# Shaping a nanobody against ribosomal protein uS19c

The target is small ribosomal subunit protein uS19c: MSRSVWKGPFVDFGLLRSVVKNQKKPSKDPLKIYSRRSLILPEFVGLEVEIHNGKNFQKLLVKEEMIGHYFGEFAPTRKLFVPKEKKKNKGKK

The starting binder is a 123-residue nanobody: QVKLEESGGGSVQAGGSLRLSCAASGHGFFFLRMGWFRQVPGKEREGVARINLLNGRTWYADSVRDRFTISQDNAKNTVYLQMNSLKLEDTAIYYCTLRAIRESPSNEFLKVWGQGTQVTVSS

Folding the sequences together gives this model.
């Protein structure tokens, strides 16, 4: 028996528990994800999730291209009130 | 510590069936995926089948699709490979594999290979 061990990027244990629990339920609702900083593992491909962006949930089907990225990358935070153009910091020092 | 216990295997005539099993144990780990690779001596290991323990999705190599079935036991952390319609080309050492992550702040990822189980198909 052989094994490889390495330290990897962050994956929240609450997220992992939610995924396991969701597997056992006859639920059709996407899994809500609050851990924006968790790595997307290969084993997450095919999950339908809703990722919190600080305000709302963004729906996502986890695809193979997303492996190795973080959940937060696919649920950008939105400014509720974006300043008008003339108020951008570009004109100030 | 994580351990893999492999069983099943042996010799069978072409067209016959065998069932492999692999039980994973270990405190403080999330088990993510289990499956089998096989190796003919002198050749590279090749993937045979795997099952995602989080959602039950399976994958099969083209050479075994429709003949092999991987499944998981609701008794936990045990997977089975049902091998039907065995061919001479299926003769190999079959290695159980496990992907896991340690329940700790250290974010340790783990890949474990079993010791291997001989499967021999004769004409």
């Amino acid at each position: 028996m052989s094994r490889s061990v390495w330290k990897g990027p962050f994956v929240d244990f609450g997220l992992l528990r939610s995924v396991v629990k969701n597997q056992k339920k006859p639920s059709k609702d996407p899994l809500k994800i609050y851990s924006r900083r968790s790595l997307i593992l290969p084993e997450f491909v095919g999950l339908e999730v809703e990722i919190h962006n600080g305000k709302n949930f963004q729906k996502l089907l986890v695809k193979e291209e997303m492996i190795g990225h973080y959940f937060g990358e696919f649920a950008p935070t939105r400014k509720l009130f974006v300043p008008k153009e003339k108020k951008k910091n570009k004109g100030k020092k | 510590q994580v351990k893999l216990e492999e069983s099943g295997g042996g010799s069978v005539q072409a067209g016959g069936s065998l069932r492999l099993s692999c039980a994973a144990s270990g405190h403080g780990f999330f088990f993510l995926r289990m499956g089998w690779f096989r190796q003919v001596p002198g050749k590279e290991r090749e993937g045979v089948a795997r099952i995602n323990l989080l959602n039950g999705r399976t994958w099969y190599a083209d050479s075994v699709r429709d003949r092999f079935t991987i499944s998981q036991d609701n008794a936990k952390n045990t997977v089975y490979l049902q091998m039907n319609s065995l061919k001479l080309e299926d003769t190999a050492i079959y290695y159980c594999t496990l992907r896991a992550i340690r329940e700790s702040p250290s974010n340790e990822f783990l890949k474990v290979w079993g010791q291997g189980t001989q499967v021999t198909v004769s004409s």

The site includes the target's extended N-terminus, M1 to V11, a helical face bearing F13, L16, R17 and V19, and a neighbouring patch from L41 to L47. The nanobody's CDR3 pairs backbone to backbone with target S2, S4 and W6, CDR1 meets the helix, and both CDR1 and CDR2 reach the acidic target E43. Numbering is sequential along each chain, with no antibody scheme.

Every structure here, and every gain, loss or tie, is computed rather than measured. Each variant is built on the best design so far and compared with it.

## 1. K111→W

With K111→W in CDR3, the modelled interaction is essentially unchanged. Like lysine, tryptophan keeps the backbone hydrogen bond to target S4 and rests against target W6, so the large ring seems to add little. The starting design stays.

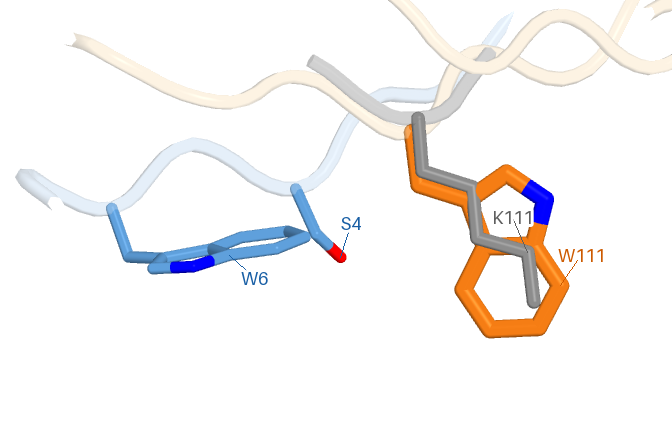
K111→W beside target S4 and W6, with the old side chain gray, the new one orange and target residues blue. Only one of the repeated predictions is pictured each time, with dashes for its possible hydrogen bonds; the text follows the consensus of the predictions, so the two can differ.

## 2. R102→I

R102→I, also in CDR3, makes the modelled interaction stronger. The arginine only grazes target F13, whereas isoleucine settles against target V5. Binder L110 gives up its own contact with V5, and binder N107 picks up target F10. A branched hydrocarbon probably suits the valine better than a long, charged side chain. This becomes the best design so far.

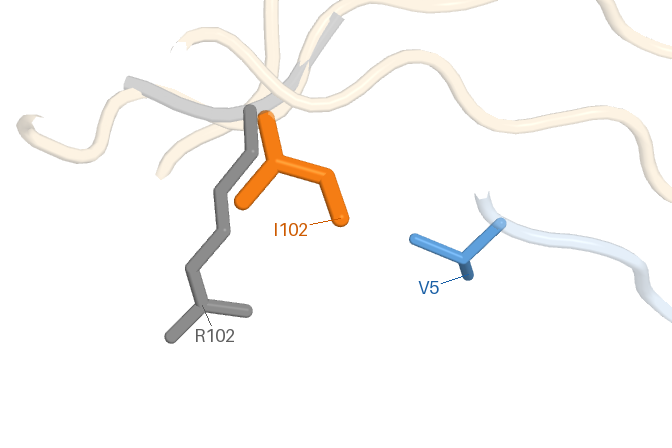
R102→I next to target V5.

## 3. F30→Y + S104→P

The modelled interaction gets much weaker with F30→Y + S104→P, and both are dropped. Beforehand, F30 in CDR1 lies against target F13, L16 and R17, while S104 in CDR3 just brushes F13. The variant cannot be placed reliably, so there are no new contacts to read. A hydroxyl may be unwelcome on that largely nonpolar face, or proline may distort the loop.

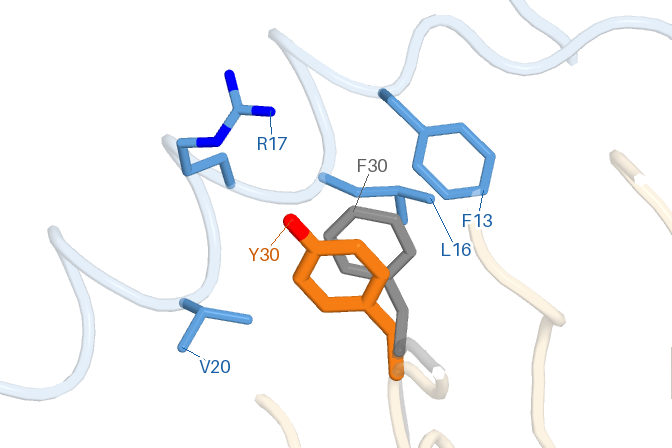
F30→Y with target F13, L16, R17 and V20.

## 4. F109→I

F109→I gives a weaker modelled interaction. The CDR3 phenylalanine nestles among target W6, G8, P9 and L41 and makes a backbone hydrogen bond to W6. Isoleucine retains only a glancing contact with L41. The loop also loses its hold on target V5 and G8, although binder N107 finds V11. The smaller, branched side chain apparently cannot anchor this stretch, and F109 stays.

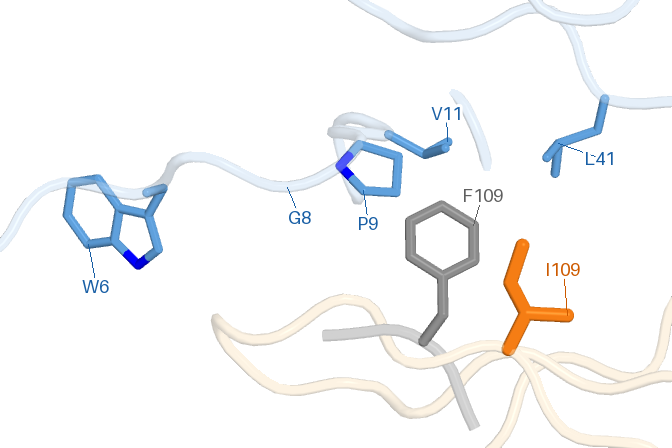
F109→I among target W6, G8, P9, V11 and L41.

## 5. N55→T + K111→D

Together, N55→T + K111→D strengthen the modelled interaction, and both are carried forward. In CDR2, threonine trades asparagine's hydrogen bond to the backbone of target V45 for nonpolar contact with target L47. D111 keeps the backbone pairing with target S4 and now hydrogen-bonds to W6. The gain comes even though binder R99 loses its salt bridge to target E43. Either mutation, or both, could be responsible.

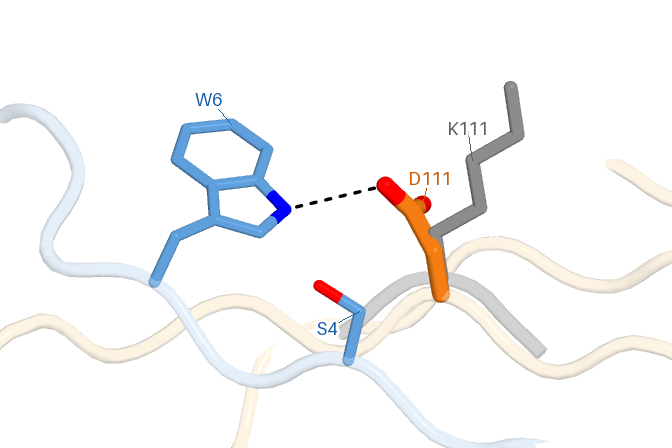
K111→D beside target S4 and W6.

## 6. F109→M + D111→N

F109→M + D111→N weakens the modelled interaction sharply and is discarded. Methionine holds on to target W6 but lets go of G8, P9 and L41. Asparagine keeps the backbone bond to target S4, yet merely rests against W6. Binder V112 also leaves target M1 and R3, while R99 regains its salt bridge. Given variant 4, the missing ring is the likelier cause, though the pair cannot prove it.

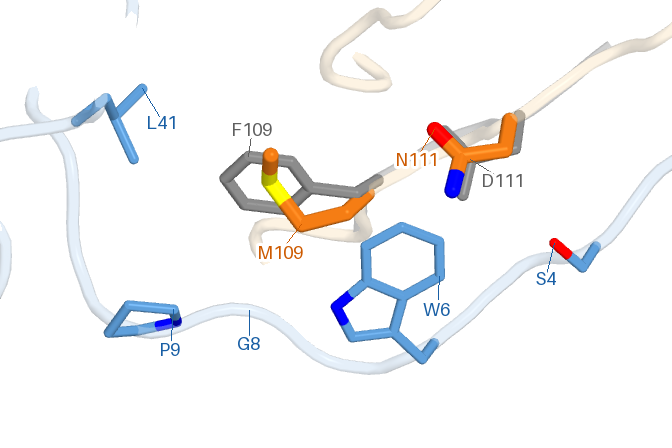
F109→M + D111→N with target S4, W6, G8, P9 and L41.

## 7. T55→I + E108→R

For T55→I + E108→R, the modelled interaction comes out weaker, so neither is kept. Position 55 still touches target L47, and position 108 in CDR3 still touches V5, so the contacts do not explain the loss. Reversing a charge near the target's basic N-terminus might cost something, as might removing the threonine hydroxyl.

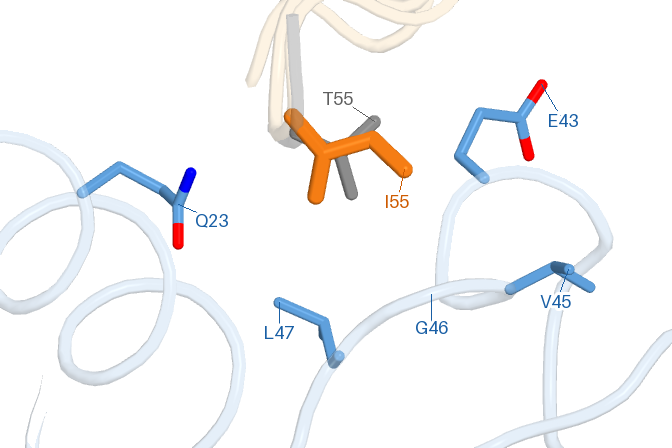
T55→I with target Q23, E43, V45, G46 and L47.

## 8. N52→S

A stronger modelled interaction follows from N52→S in CDR2. Serine preserves asparagine's contact with target E43, including the hydrogen bond to its backbone. The differences are next door: binder T55 now meets target F44 and hydrogen-bonds to the V45 backbone, and binder R33 lies against E43 as L54 leaves it. The shorter side chain plausibly lets the loop seat better. This is now the best design so far.

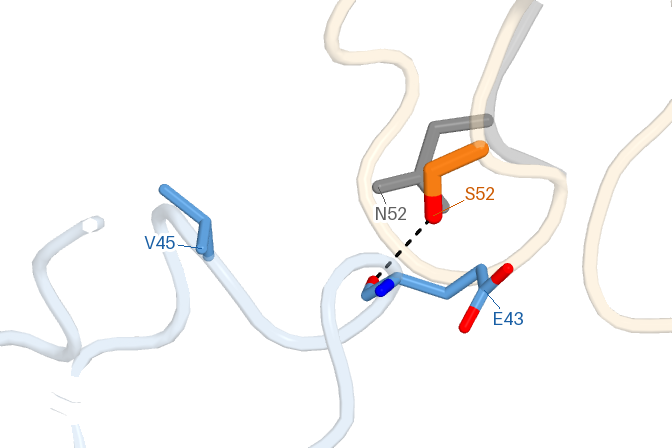
N52→S near target E43 and V45.

## 9. N107→G + E108→R

With N107→G + E108→R, the modelled interaction is far weaker, and both are set aside. Binder N107 only skims target G8 through V11 and F13, and glycine makes no lasting contact. R108 keeps target V5 but also lies against K7, putting positive charges near each other. Repulsion or a floppier CDR3 could account for the loss. E108→R has now appeared in two weaker variants, though never alone.

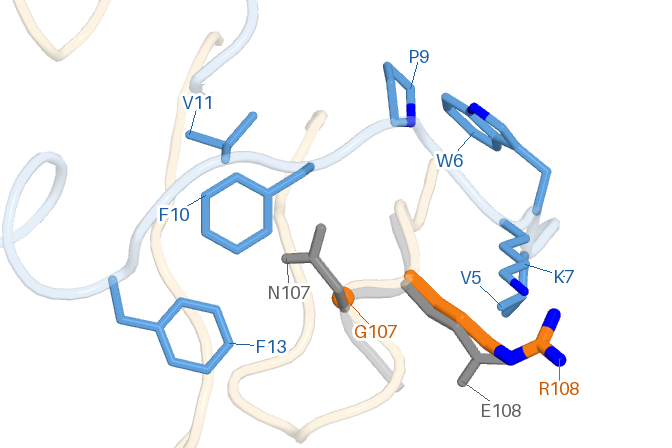
N107→G + E108→R with target V5, W6, K7, P9, F10, V11 and F13.

## 10. I101→Y

I101→Y leaves the modelled interaction about where it was. Tyrosine keeps this CDR3 position's contacts with target V11 and L16, reaches F13, and adds a hydrogen bond to the V11 backbone. Elsewhere, binder Q1 loses its hydrogen bond to target R3. There is room for a ring, but the extra contacts bring no net gain, so I101 remains.

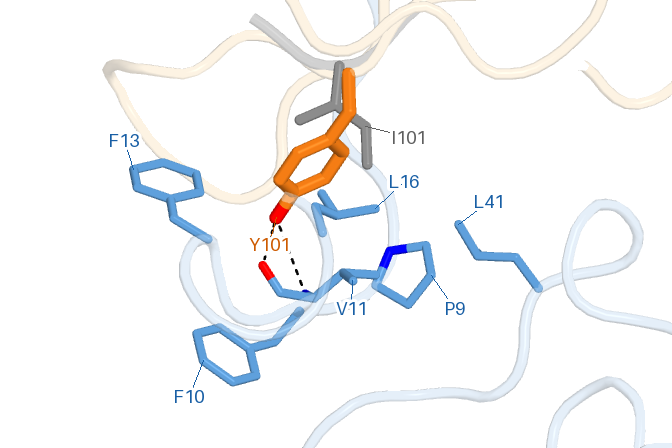
I101→Y among target P9, F10, V11, F13, L16 and L41.

## 11. R57→L

The modelled interaction holds steady with R57→L in CDR2. Leucine keeps the contact with target V45 but forfeits arginine's salt bridge to E64, and binder Q1 again releases target R3. The salt bridge seems to be worth little, perhaps because water competes for both charges. The mutation is not adopted.

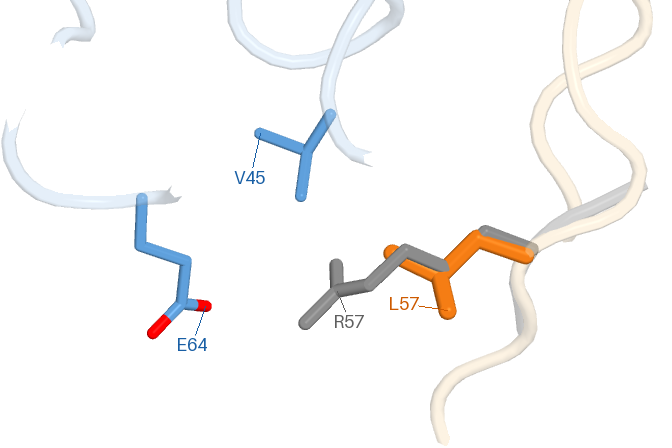
R57→L beside target V45 and E64.

## 12. S106→A

S106→A in CDR3 makes no real difference to the modelled interaction. A backbone hydrogen bond links the serine to target K7, whereas alanine has no consistent partner. That bond looks dispensable, but with nothing gained, S106 stays.

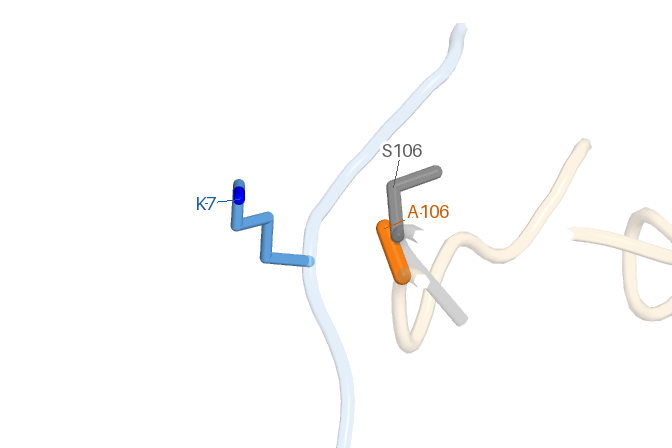
S106→A near target K7.

## 13. L32→E + S106→Y

Combining L32→E + S106→Y makes the modelled interaction much weaker, and neither goes forward. In CDR1, L32 rests against target E43, so glutamate puts one negative charge right beside another. CDR2 shifts too: L54 leaves target V19, and T55 switches its hydrogen bond from the V45 backbone to that of E43. Y106 loses the bond to target K7 and only brushes it. Since alanine loses that bond harmlessly, repulsion at position 32 is the more plausible explanation.

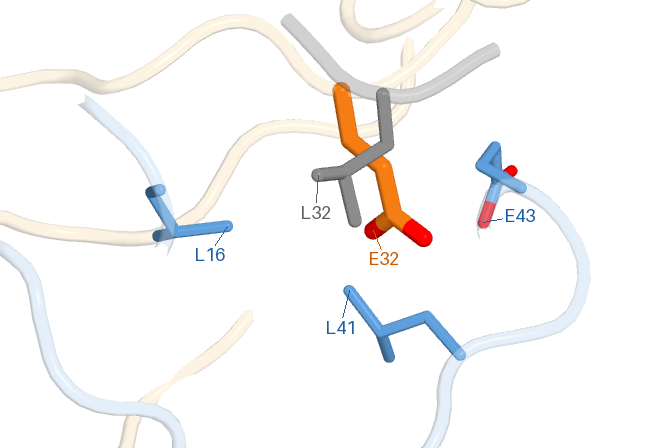
L32→E with target L16, L41 and E43.

## 14. D111→E

After D111→E, the modelled interaction is much the same, and D111 is retained. The longer acid keeps the backbone pairing with target S4 and lies against W6 without hydrogen-bonding to it. Aspartate's bond to W6 therefore seems nonessential.

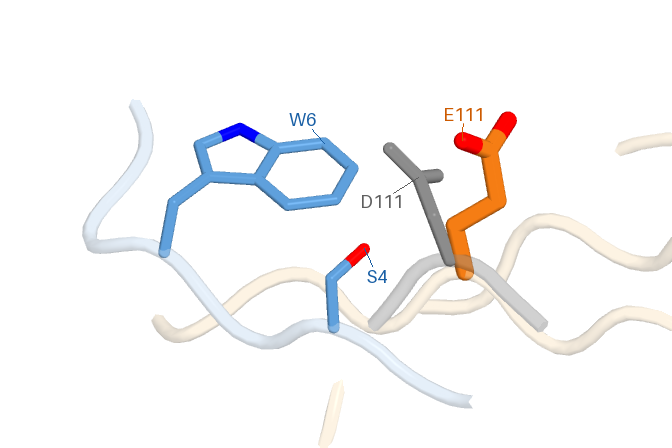
D111→E beside target S4 and W6.

## 15. F109→L

F109→L alone produces a far weaker modelled interaction and is rejected. Leucine keeps the backbone bond to target W6 and touches W6 and G8, but loses P9 and L41. Being hydrophobic is apparently not enough here. The broad, flat ring seems needed to span the gap between the target's N-terminal segment and L41.

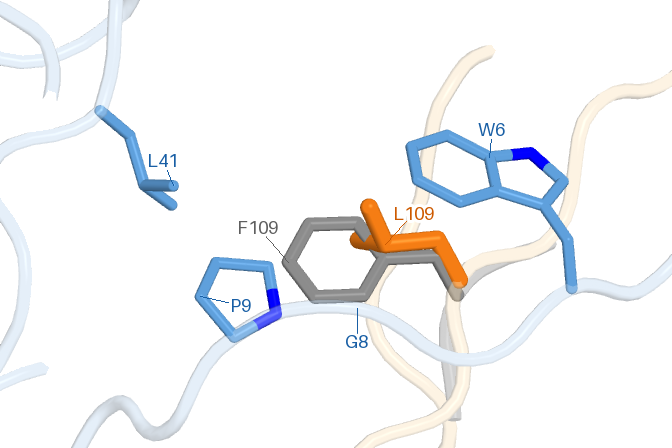
F109→L among target W6, G8, P9 and L41.

## 16. S106→F

S106→F neither strengthens nor weakens the modelled interaction appreciably, so serine stays. The ring just grazes target K7 and the backbone bond is lost, as are hydrogen bonds from binder Q1 and N74 to target R3 and Q23. This tolerance of an aromatic adds to the suspicion that L32→E caused the loss in variant 13.

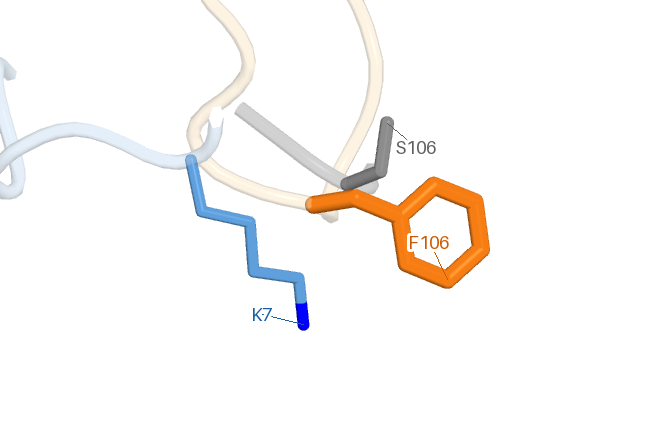
S106→F near target K7.

## 17. D111→L

With D111→L, the modelled interaction stays level, and aspartate is kept. Leucine maintains the backbone bond to target S4 and rests against W6, while binder R99 moves from W6 back to its salt bridge with E43. Even the negative charge appears optional, which hints that N55→T contributed to the gain in variant 5.

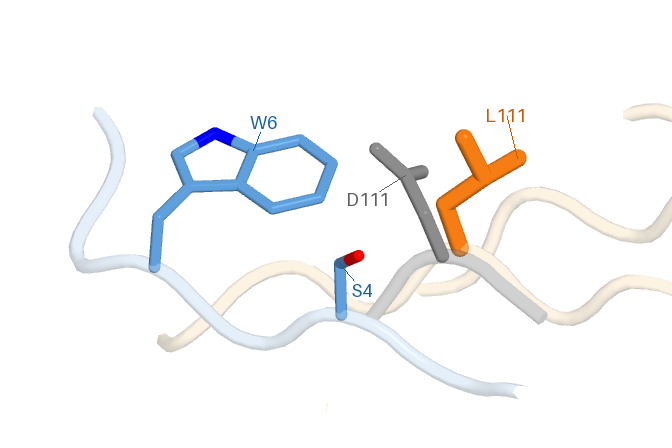
D111→L beside target S4 and W6.

## The best design and what the target wants

The best design overall is variant 8, carrying N52→S + N55→T + R102→I + K111→D. Its modelled interaction is far stronger than the starting design's, and the interface is predicted with confidence.

Its sequence is: QVKLEESGGGSVQAGGSLRLSCAASGHGFFFLRMGWFRQVPGKEREGVARISLLTGRTWYADSVRDRFTISQDNAKNTVYLQMNSLKLEDTAIYYCTLRAIIESPSNEFLDVWGQGTQVTVSS

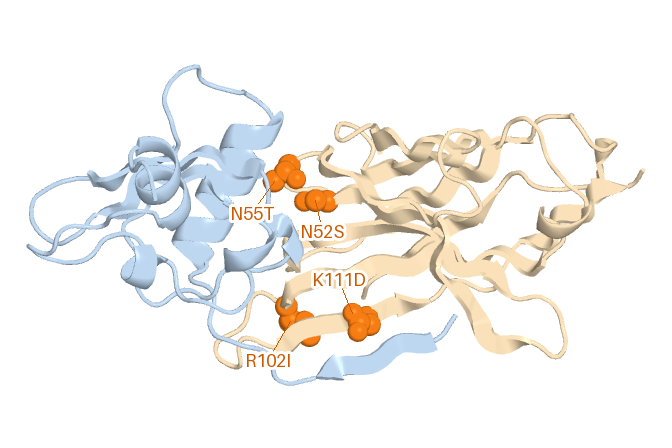
The final complex, with the target pale blue, the binder pale orange and the side chains that differ from the start as orange spheres.

The predictions favor a binder that pairs its backbone with target S2, S4 and W6 and anchors that strand with phenylalanine at position 109, reaching target P9 and L41. They also favor a nonpolar isoleucine at 102 against target V5. In CDR2, the preference is for a small serine at 52 bonding to the target's E43 backbone, alongside threonine at 55, whose methyl and hydroxyl suit target F44, V45 and L47.

Binder F30 and I101 cover the target's helical face around L16, and R33 supplies a countercharge to target E43, though F30 and R33 were never changed alone. Binder positions 57, 101, 106 and 111 accept the alternatives tried singly, with little predicted change.

The clearest thing to avoid is an aliphatic side chain at 109. With less certainty, because the mutations came in pairs, the predictions disfavor an acid at 32 beside target E43, arginine at 108 near target K7, and the combination of tyrosine at 30 with proline at 104.